The target is an Fe-S cluster protector protein from Nitrospirales, or possibly one domain of it. The site is made mostly of loops near the two ends of its chain, together with a short stretch of helix.

Target sequence: MAMELCSKCGKPGEPVEEPLYMGKIEPLIKANVCLPCWTEWTNMRVMVINELRLNLGDPSGREQLKQQMWTFLNLPKDE

The binder is a nanobody, numbered sequentially along its chain, and it starts as: EVQLVESGGGLVQPGGSLRLSCAASGVTSSSYAMGWFRQAPGKGREFVATHLTVNGLGRTNYADSVKGRFTISRDNAGNSVYLQMNSLRAEDTAVYYCLFKDFWLVSDNEKYSYWGQGTQVTVSS

In silico complex, binder last:
């Protein structure tokens, strides 16, 4: 079923159906982000890691990547 | 629970204008969208325009078919949105529905989206 509105693009879109392995935040992503916008994030993710020189073996690097994703996808921040 | 009241529909000639309103009550979220979808006879419901407020920032989006002719706006004092429809065409004839979507709600026990009852817009000579 198409989602009514995506938080990023503000338009209806195909939902993300495949597992994301994002733990507790995965339901929020799937409820609010359409597949095209998620795909844009996956492409942007590579550049964010390179530009910020993130070490994903380190918790602080993973947290910083999550914060960039949150902002990019326009997700509510009180969580 | 969120309740939506739409108004402003009517009959108008091609090239004319109408302004739709949707007032929301019972809103408790600070991150939500309100917007407009429409349904012409024999067709599915189609996206028209949205106003999103997330983390205190507002954005607007439009279907390509209405860009430059329709403008969505929000009343900051209330939880109301408006759709100014200019340069109306016969193909804009439809029932227009207001949508409210709460971006915080992820539980099956809570509604994520609320729809108005619809208001008829007819563009005819």

Every swap is made in the binder, on the current lead, which at first is this starting design. Plausible as they may look, the structures and binding effects are all computed, not measured.

Problem: Does predicted binding get worse or better with the N55W/F103Y variant?

Solution: Much worse, most likely. In the starting design, Asn55 in CDR2 hydrogen-bonds to the backbone of target Leu75 and Lys77. Phe103 in CDR3 rests against target Ser7, Asn32 and Pro76. With both enlarged, no reliable pose emerges. Crowding is plausible, but we cannot say which swap is responsible.

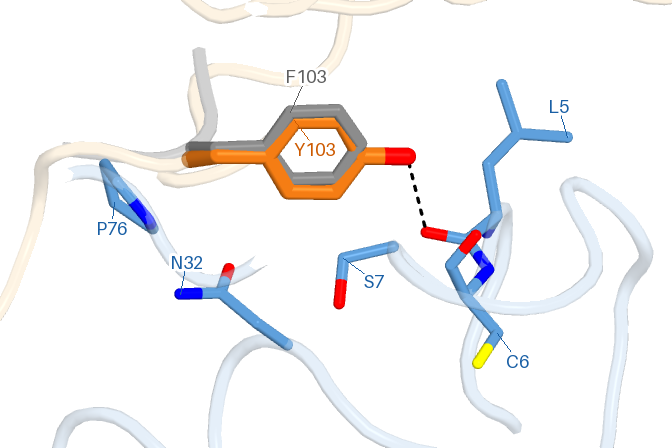
F103Y near target Ser7, Asn32 and Pro76, with the old side chain gray, the new one orange and target residues blue. Here and below, any dashes link polar atoms that lie close in one sampled model; some don't hold up in repeat predictions, and the text doesn't count them.

Problem: Does the T50Y/N55W variant show enhanced predicted affinity over the current lead?

Solution: No, greatly diminished, again without a trustworthy pose. Thr50 in CDR2 normally touches target Leu5, where tyrosine may not fit. Both variants so far share Trp55, which makes it suspect: its bulky ring is unlikely to reproduce the bonds of a compact amide.

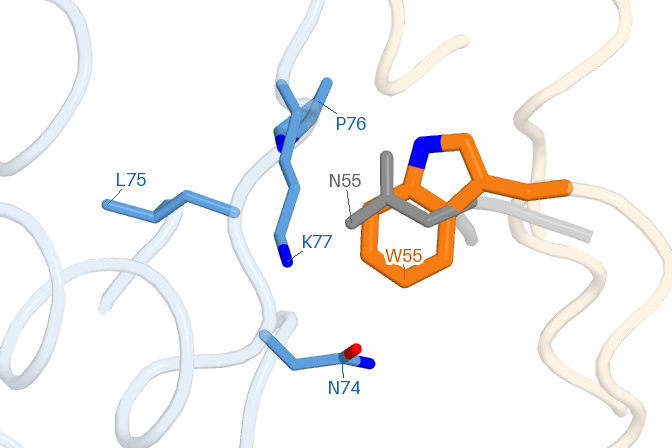
N55W, laid onto the earlier design's pose, beside target Leu75, Pro76 and Lys77.

Problem: Should the Y112Q variant be considered a downgrade from the current lead?

Solution: No, a predicted upgrade. Tyr112 in CDR3 has no lasting contact with the target, whereas Gln112 hydrogen-bonds to target Asn32. Binder Lys101 also gains a bond to the backbone of target Leu5. The flexible amide seems well matched to asparagine, since each can donate and accept hydrogen bonds. Y112Q is carried forward.

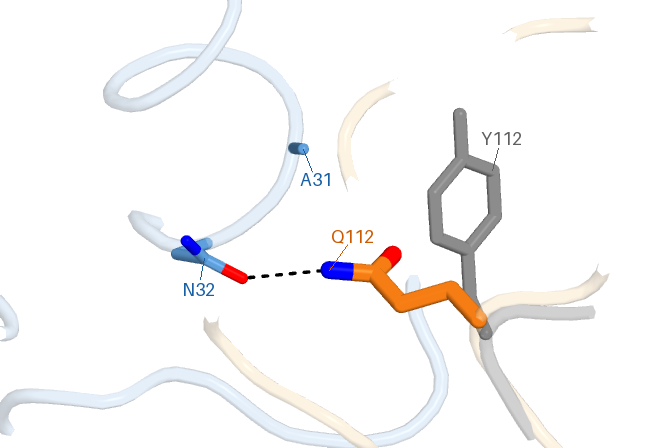
Y112Q beside target Ala31 and Asn32.

Problem: What is the net effect on binding when the current lead is altered to give S31R/F103L?

Solution: A predicted net loss. Ser31 in CDR1 only grazes target Pro76, while Arg31 lies against it and bonds to the backbone of target Lys77. But Leu103 keeps only its backbone bond to target Asn32, giving up the ring's packing. Binder Phe37 and Phe47 also leave target Leu5. The lost packing probably outweighs the gains.

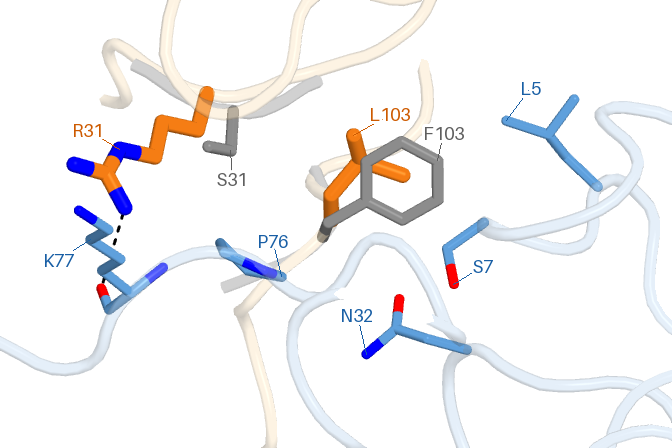
S31R and F103L with target Ser7, Asn32, Pro76 and Lys77.

Problem: Is the predicted effect of S31T/F103Y on affinity enhancing, neutral or detrimental?

Solution: Strongly detrimental. Thr31 settles against target Pro76. Tyr103 keeps the ring's packing, adds target Cys6 and bonds to the backbone of target Leu5, though the backbone bond to target Asn32 disappears. Binder Thr50, Leu52 and Arg59 lose contacts too. The extra hydroxyl may shift the fit, but the contacts do not explain so large a drop.

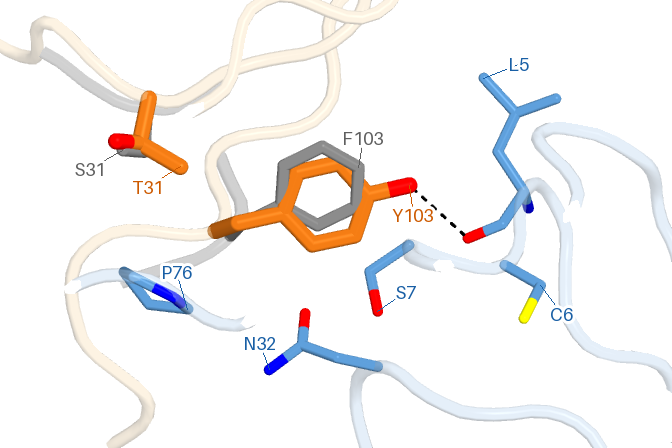
S31T and F103Y with target Leu5, Cys6, Asn32 and Pro76.

Problem: Does L52A/F103I give the target a stronger partner than the current lead?

Solution: No, a weaker one is predicted. Leu52 in CDR2 covers target Ser7 and Gly10, which the short Ala52 no longer holds. Ile103 retains target Pro76 and the backbone bond to target Asn32, but stops packing against Ser7 and Asn32. Both swaps uncover Ser7, and either could account for the loss.

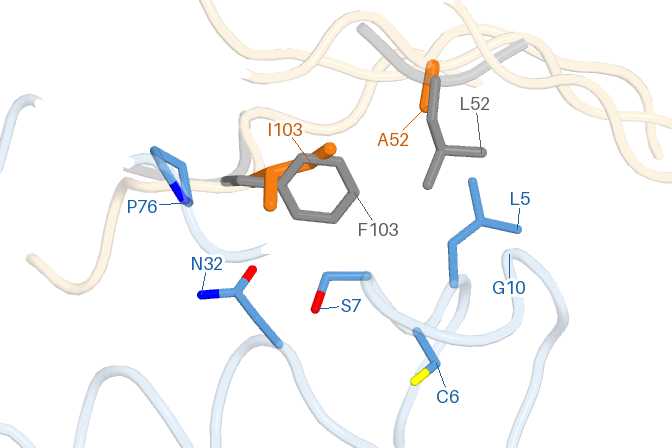
L52A and F103I with target Ser7, Gly10, Asn32 and Pro76.

Problem: Does predicted binding get worse or better with the Y32N variant?

Solution: Better, most likely. Neither tyrosine nor asparagine at this CDR1 position stays in touch with the target, so contacts offer no explanation. An indirect effect on loop shape is possible. Y32N joins Y112Q in the current lead.

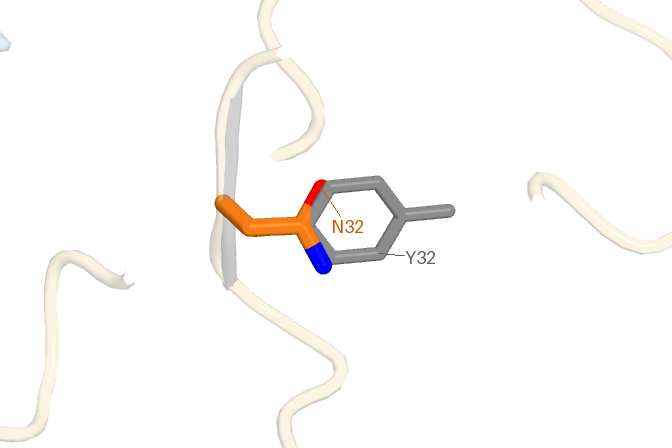
Y32N, with no target residue close enough to be drawn.

Problem: Does the S30P/A33E variant show enhanced predicted affinity over the current lead?

Solution: No, sharply diminished, and the model cannot place the binder with confidence. In the current lead's CDR1, Ser30 hydrogen-bonds to target Glu79 and Ala33 just brushes target Leu5. Proline removes a hydroxyl and constrains the loop, while glutamate brings bulk and charge toward a hydrophobic residue. Either could be disruptive.

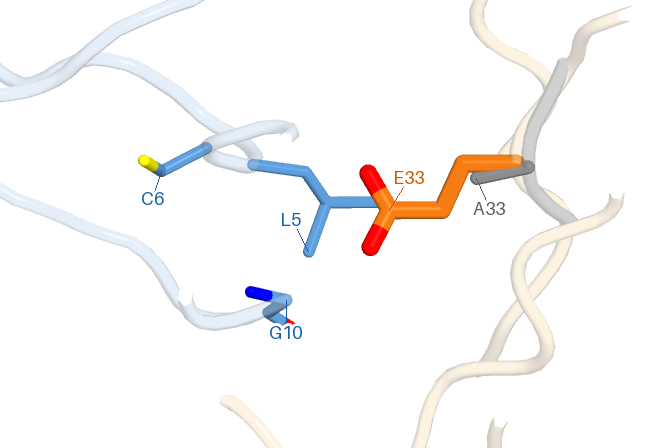
A33E, laid onto the earlier design's pose, near target Leu5, Cys6 and Gly10.

Problem: Should the L52R/W104S variant be considered a downgrade from the current lead?

Solution: No, an expected upgrade. Arg52 keeps leucine's contacts with target Ser7 and Gly10 and adds hydrogen bonds to the backbone of target Ser7 and Lys8. Arginine's donors suit exposed loop carbonyls. In CDR3, Trp104 lies along target Pro76, Lys77 and Asp78, whereas Ser104 hardly reaches Pro76, so the large ring appears dispensable. Both swaps are kept, and we cannot divide the credit.

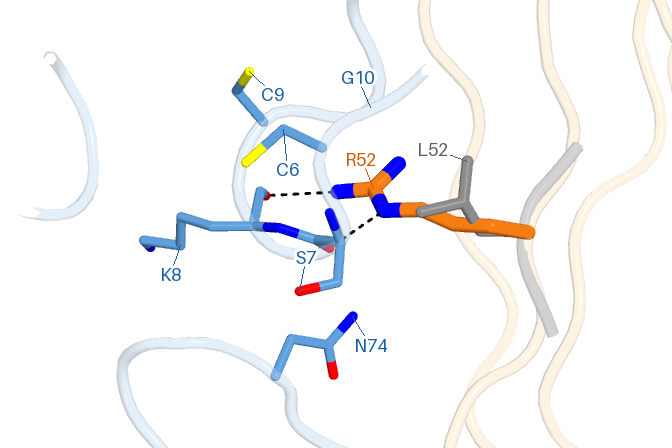
L52R beside target Ser7, Lys8 and Gly10.

Problem: What is the net effect on binding when the current lead is altered to give R52F/Q112T?

Solution: A net loss, as modelled. Phe52 sits against target Cys9 and Gly10 but cannot make arginine's hydrogen bonds. The shorter Thr112 loses target Asn32, and the bond from binder Lys101 to target Leu5 goes too. That undoes the contacts gained with Y112Q, a plausible cause, although Phe52 may contribute.

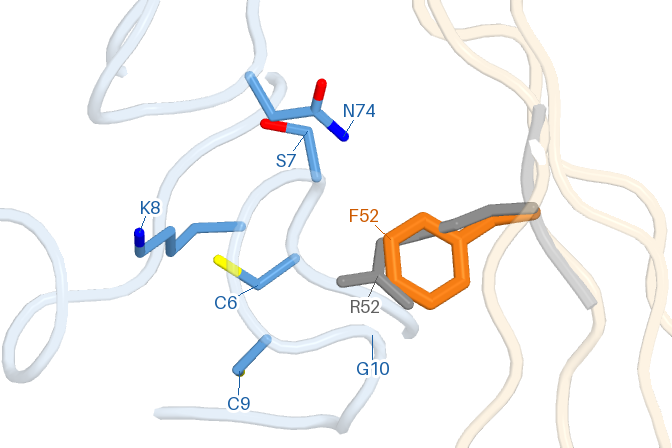
R52F beside target Ser7, Lys8, Cys9 and Gly10.

Problem: Is the predicted effect of N55H/S113T on affinity enhancing, neutral or detrimental?

Solution: Detrimental. His55 still lies against target Pro76 and Lys77 and bonds to the Lys77 backbone, but misses the bond to Leu75. Thr113 in CDR3 presses on target Glu4, which serine scarcely touches. The missing bond is the likelier cause, suggesting that asparagine's geometry suits this stretch of backbone.

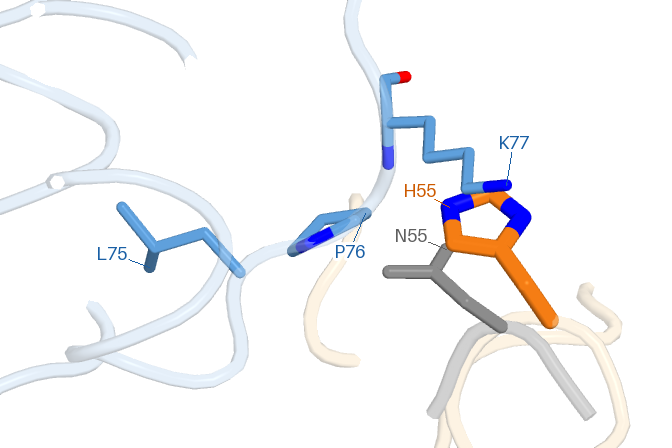
N55H beside target Leu75, Pro76 and Lys77.

Problem: Does N55G/F103G give the target a stronger partner than the current lead?

Solution: No, a far weaker one is expected, with no dependable pose. The glycines remove both the amide that bonds to target Leu75 and Lys77 and the ring that spans target Ser7, Asn32 and Pro76. They may also loosen both binder loops.

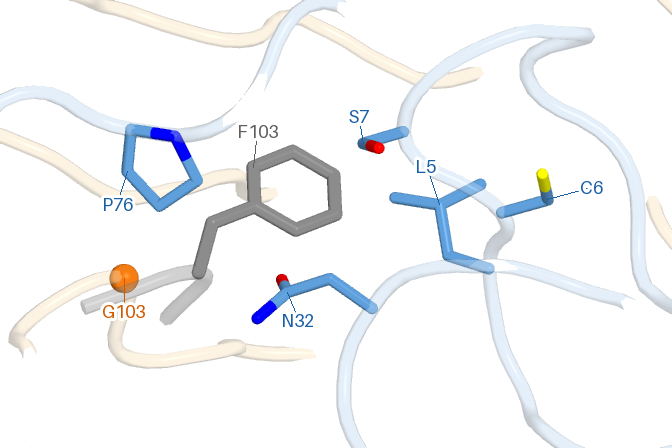
F103G near target Ser7, Asn32 and Pro76.

Problem: Does predicted binding get worse or better with the A33G/S104L variant?

Solution: Better, most likely. Gly33, like alanine, only skims target Leu5. Leu104 packs against target Pro76 and Glu79, where serine offers almost nothing, and binder Ser30 gains hydrogen bonds to Glu79. A medium-sized hydrophobic side chain plausibly suits the proline ring, though glycine may also help CDR1 settle. Both swaps enter the current lead.

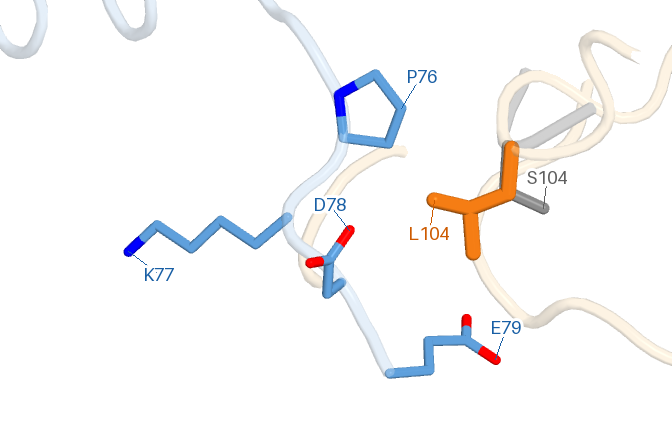
S104L beside target Pro76, Lys77, Asp78 and Glu79.

Problem: Does the G33E/R52N variant show enhanced predicted affinity over the current lead?

Solution: No, heavily diminished, and no convincing pose is found. Asn52 may be too short for arginine's bonds to target Ser7 and Lys8. Glu33, however, now appears in two variants that lose their pose, which points toward its placement near target Leu5.

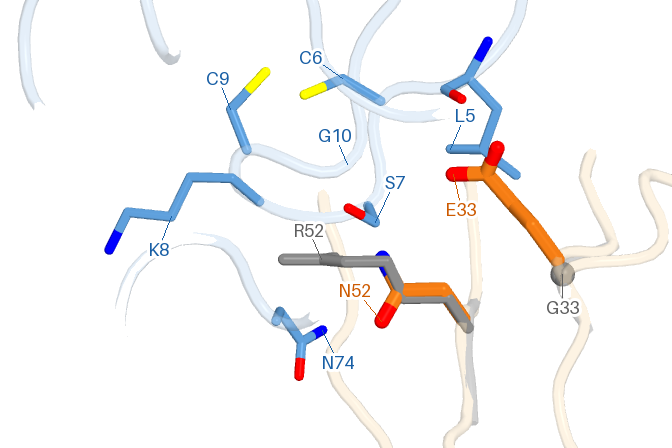
G33E and R52N, laid onto the earlier design's pose, near target Leu5, Ser7, Lys8 and Gly10.

Problem: Should the G33K variant be considered a downgrade from the current lead?

Solution: Yes, a large predicted downgrade. This swap alone leaves the binder without a credible pose. Alanine and glycine are tolerated beside target Leu5, while long side chains of either charge accompany failure. We can infer too little room, a cost of burying charge, or both.

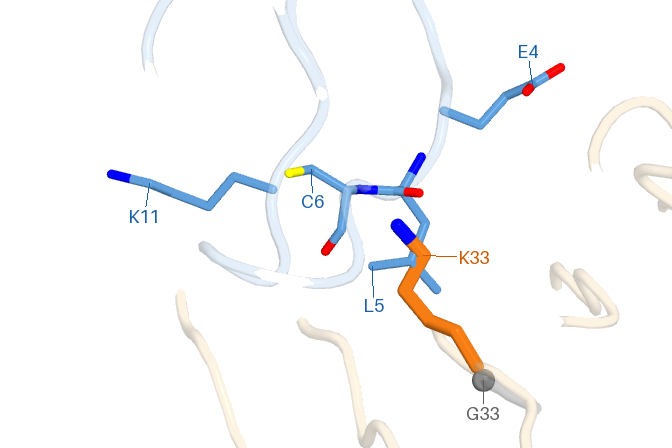
G33K, laid onto the earlier design's pose, near target Glu4, Leu5, Cys6 and Lys11.

Problem: What is the net effect on binding when the current lead is altered to give R52T?

Solution: Essentially no net effect is predicted. Thr52 gives up arginine's contacts with target Ser7, Lys8 and Gly10 and leans on target Leu5 instead. Binder Arg59 picks up a bond to the Lys8 backbone, perhaps compensating. Arginine therefore seems replaceable at 52, though the current lead keeps it.

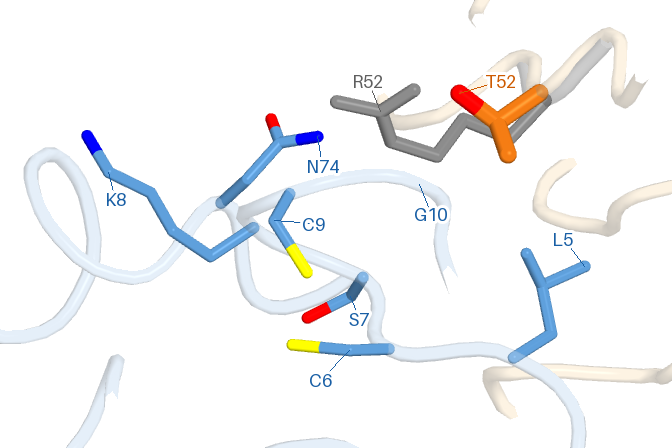
R52T near target Leu5, Ser7, Lys8 and Gly10.

The best design overall is the starting nanobody with Y32N/A33G/L52R/W104L/Y112Q. It is predicted to bind far better than the start, with a confidently modelled interface.

Final sequence: EVQLVESGGGLVQPGGSLRLSCAASGVTSSSNGMGWFRQAPGKGREFVATHRTVNGLGRTNYADSVKGRFTISRDNAGNSVYLQMNSLRAEDTAVYYCLFKDFLLVSDNEKQSYWGQGTQVTVSS

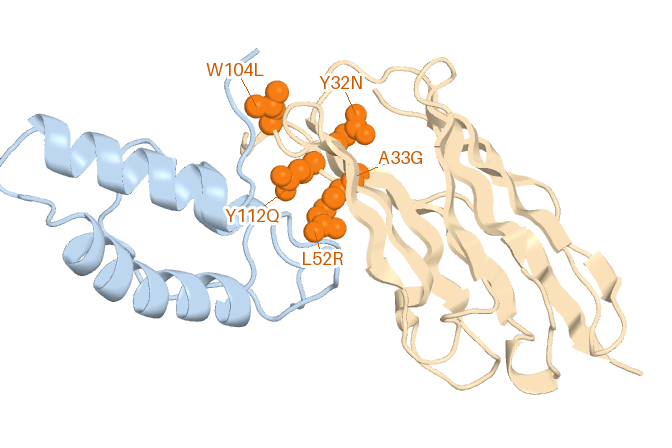
The final complex, with the target pale blue, the binder pale orange and side chains that differ from the start as orange spheres.

What, then, does this target want? The predictions favor polar side chains that meet its exposed loop backbone. Binder Asn55 bonds to target Leu75 and Lys77, while Thr50, Arg52 and Asn61 bond along target Ser7 to Gly10. Threonine serves about as well as arginine at 52. At the target's helix, they favor glutamine at binder 112 to pair with Asn32, with binder Lys101 reaching the backbone of target Ala31 and Leu5.

For packing, the predictions favor phenylalanine at binder 103, bridging target Leu5, Ser7, Asn32 and Pro76, and leucine at 104 against target Pro76 and Glu79. Binder Phe37, Phe47, Leu99 and Val106 add hydrophobic contacts, though none is tested by a swap. In CDR1, the best design has Ser30 and Ser31 bonding to target Glu79, asparagine at 32 and a very small residue at 33.

The clearest thing to avoid is a long, charged side chain at binder 33. Replacing Asn55 or Phe103 also looks unwise: every variant that does so is predicted to bind worse, although each carries a second swap.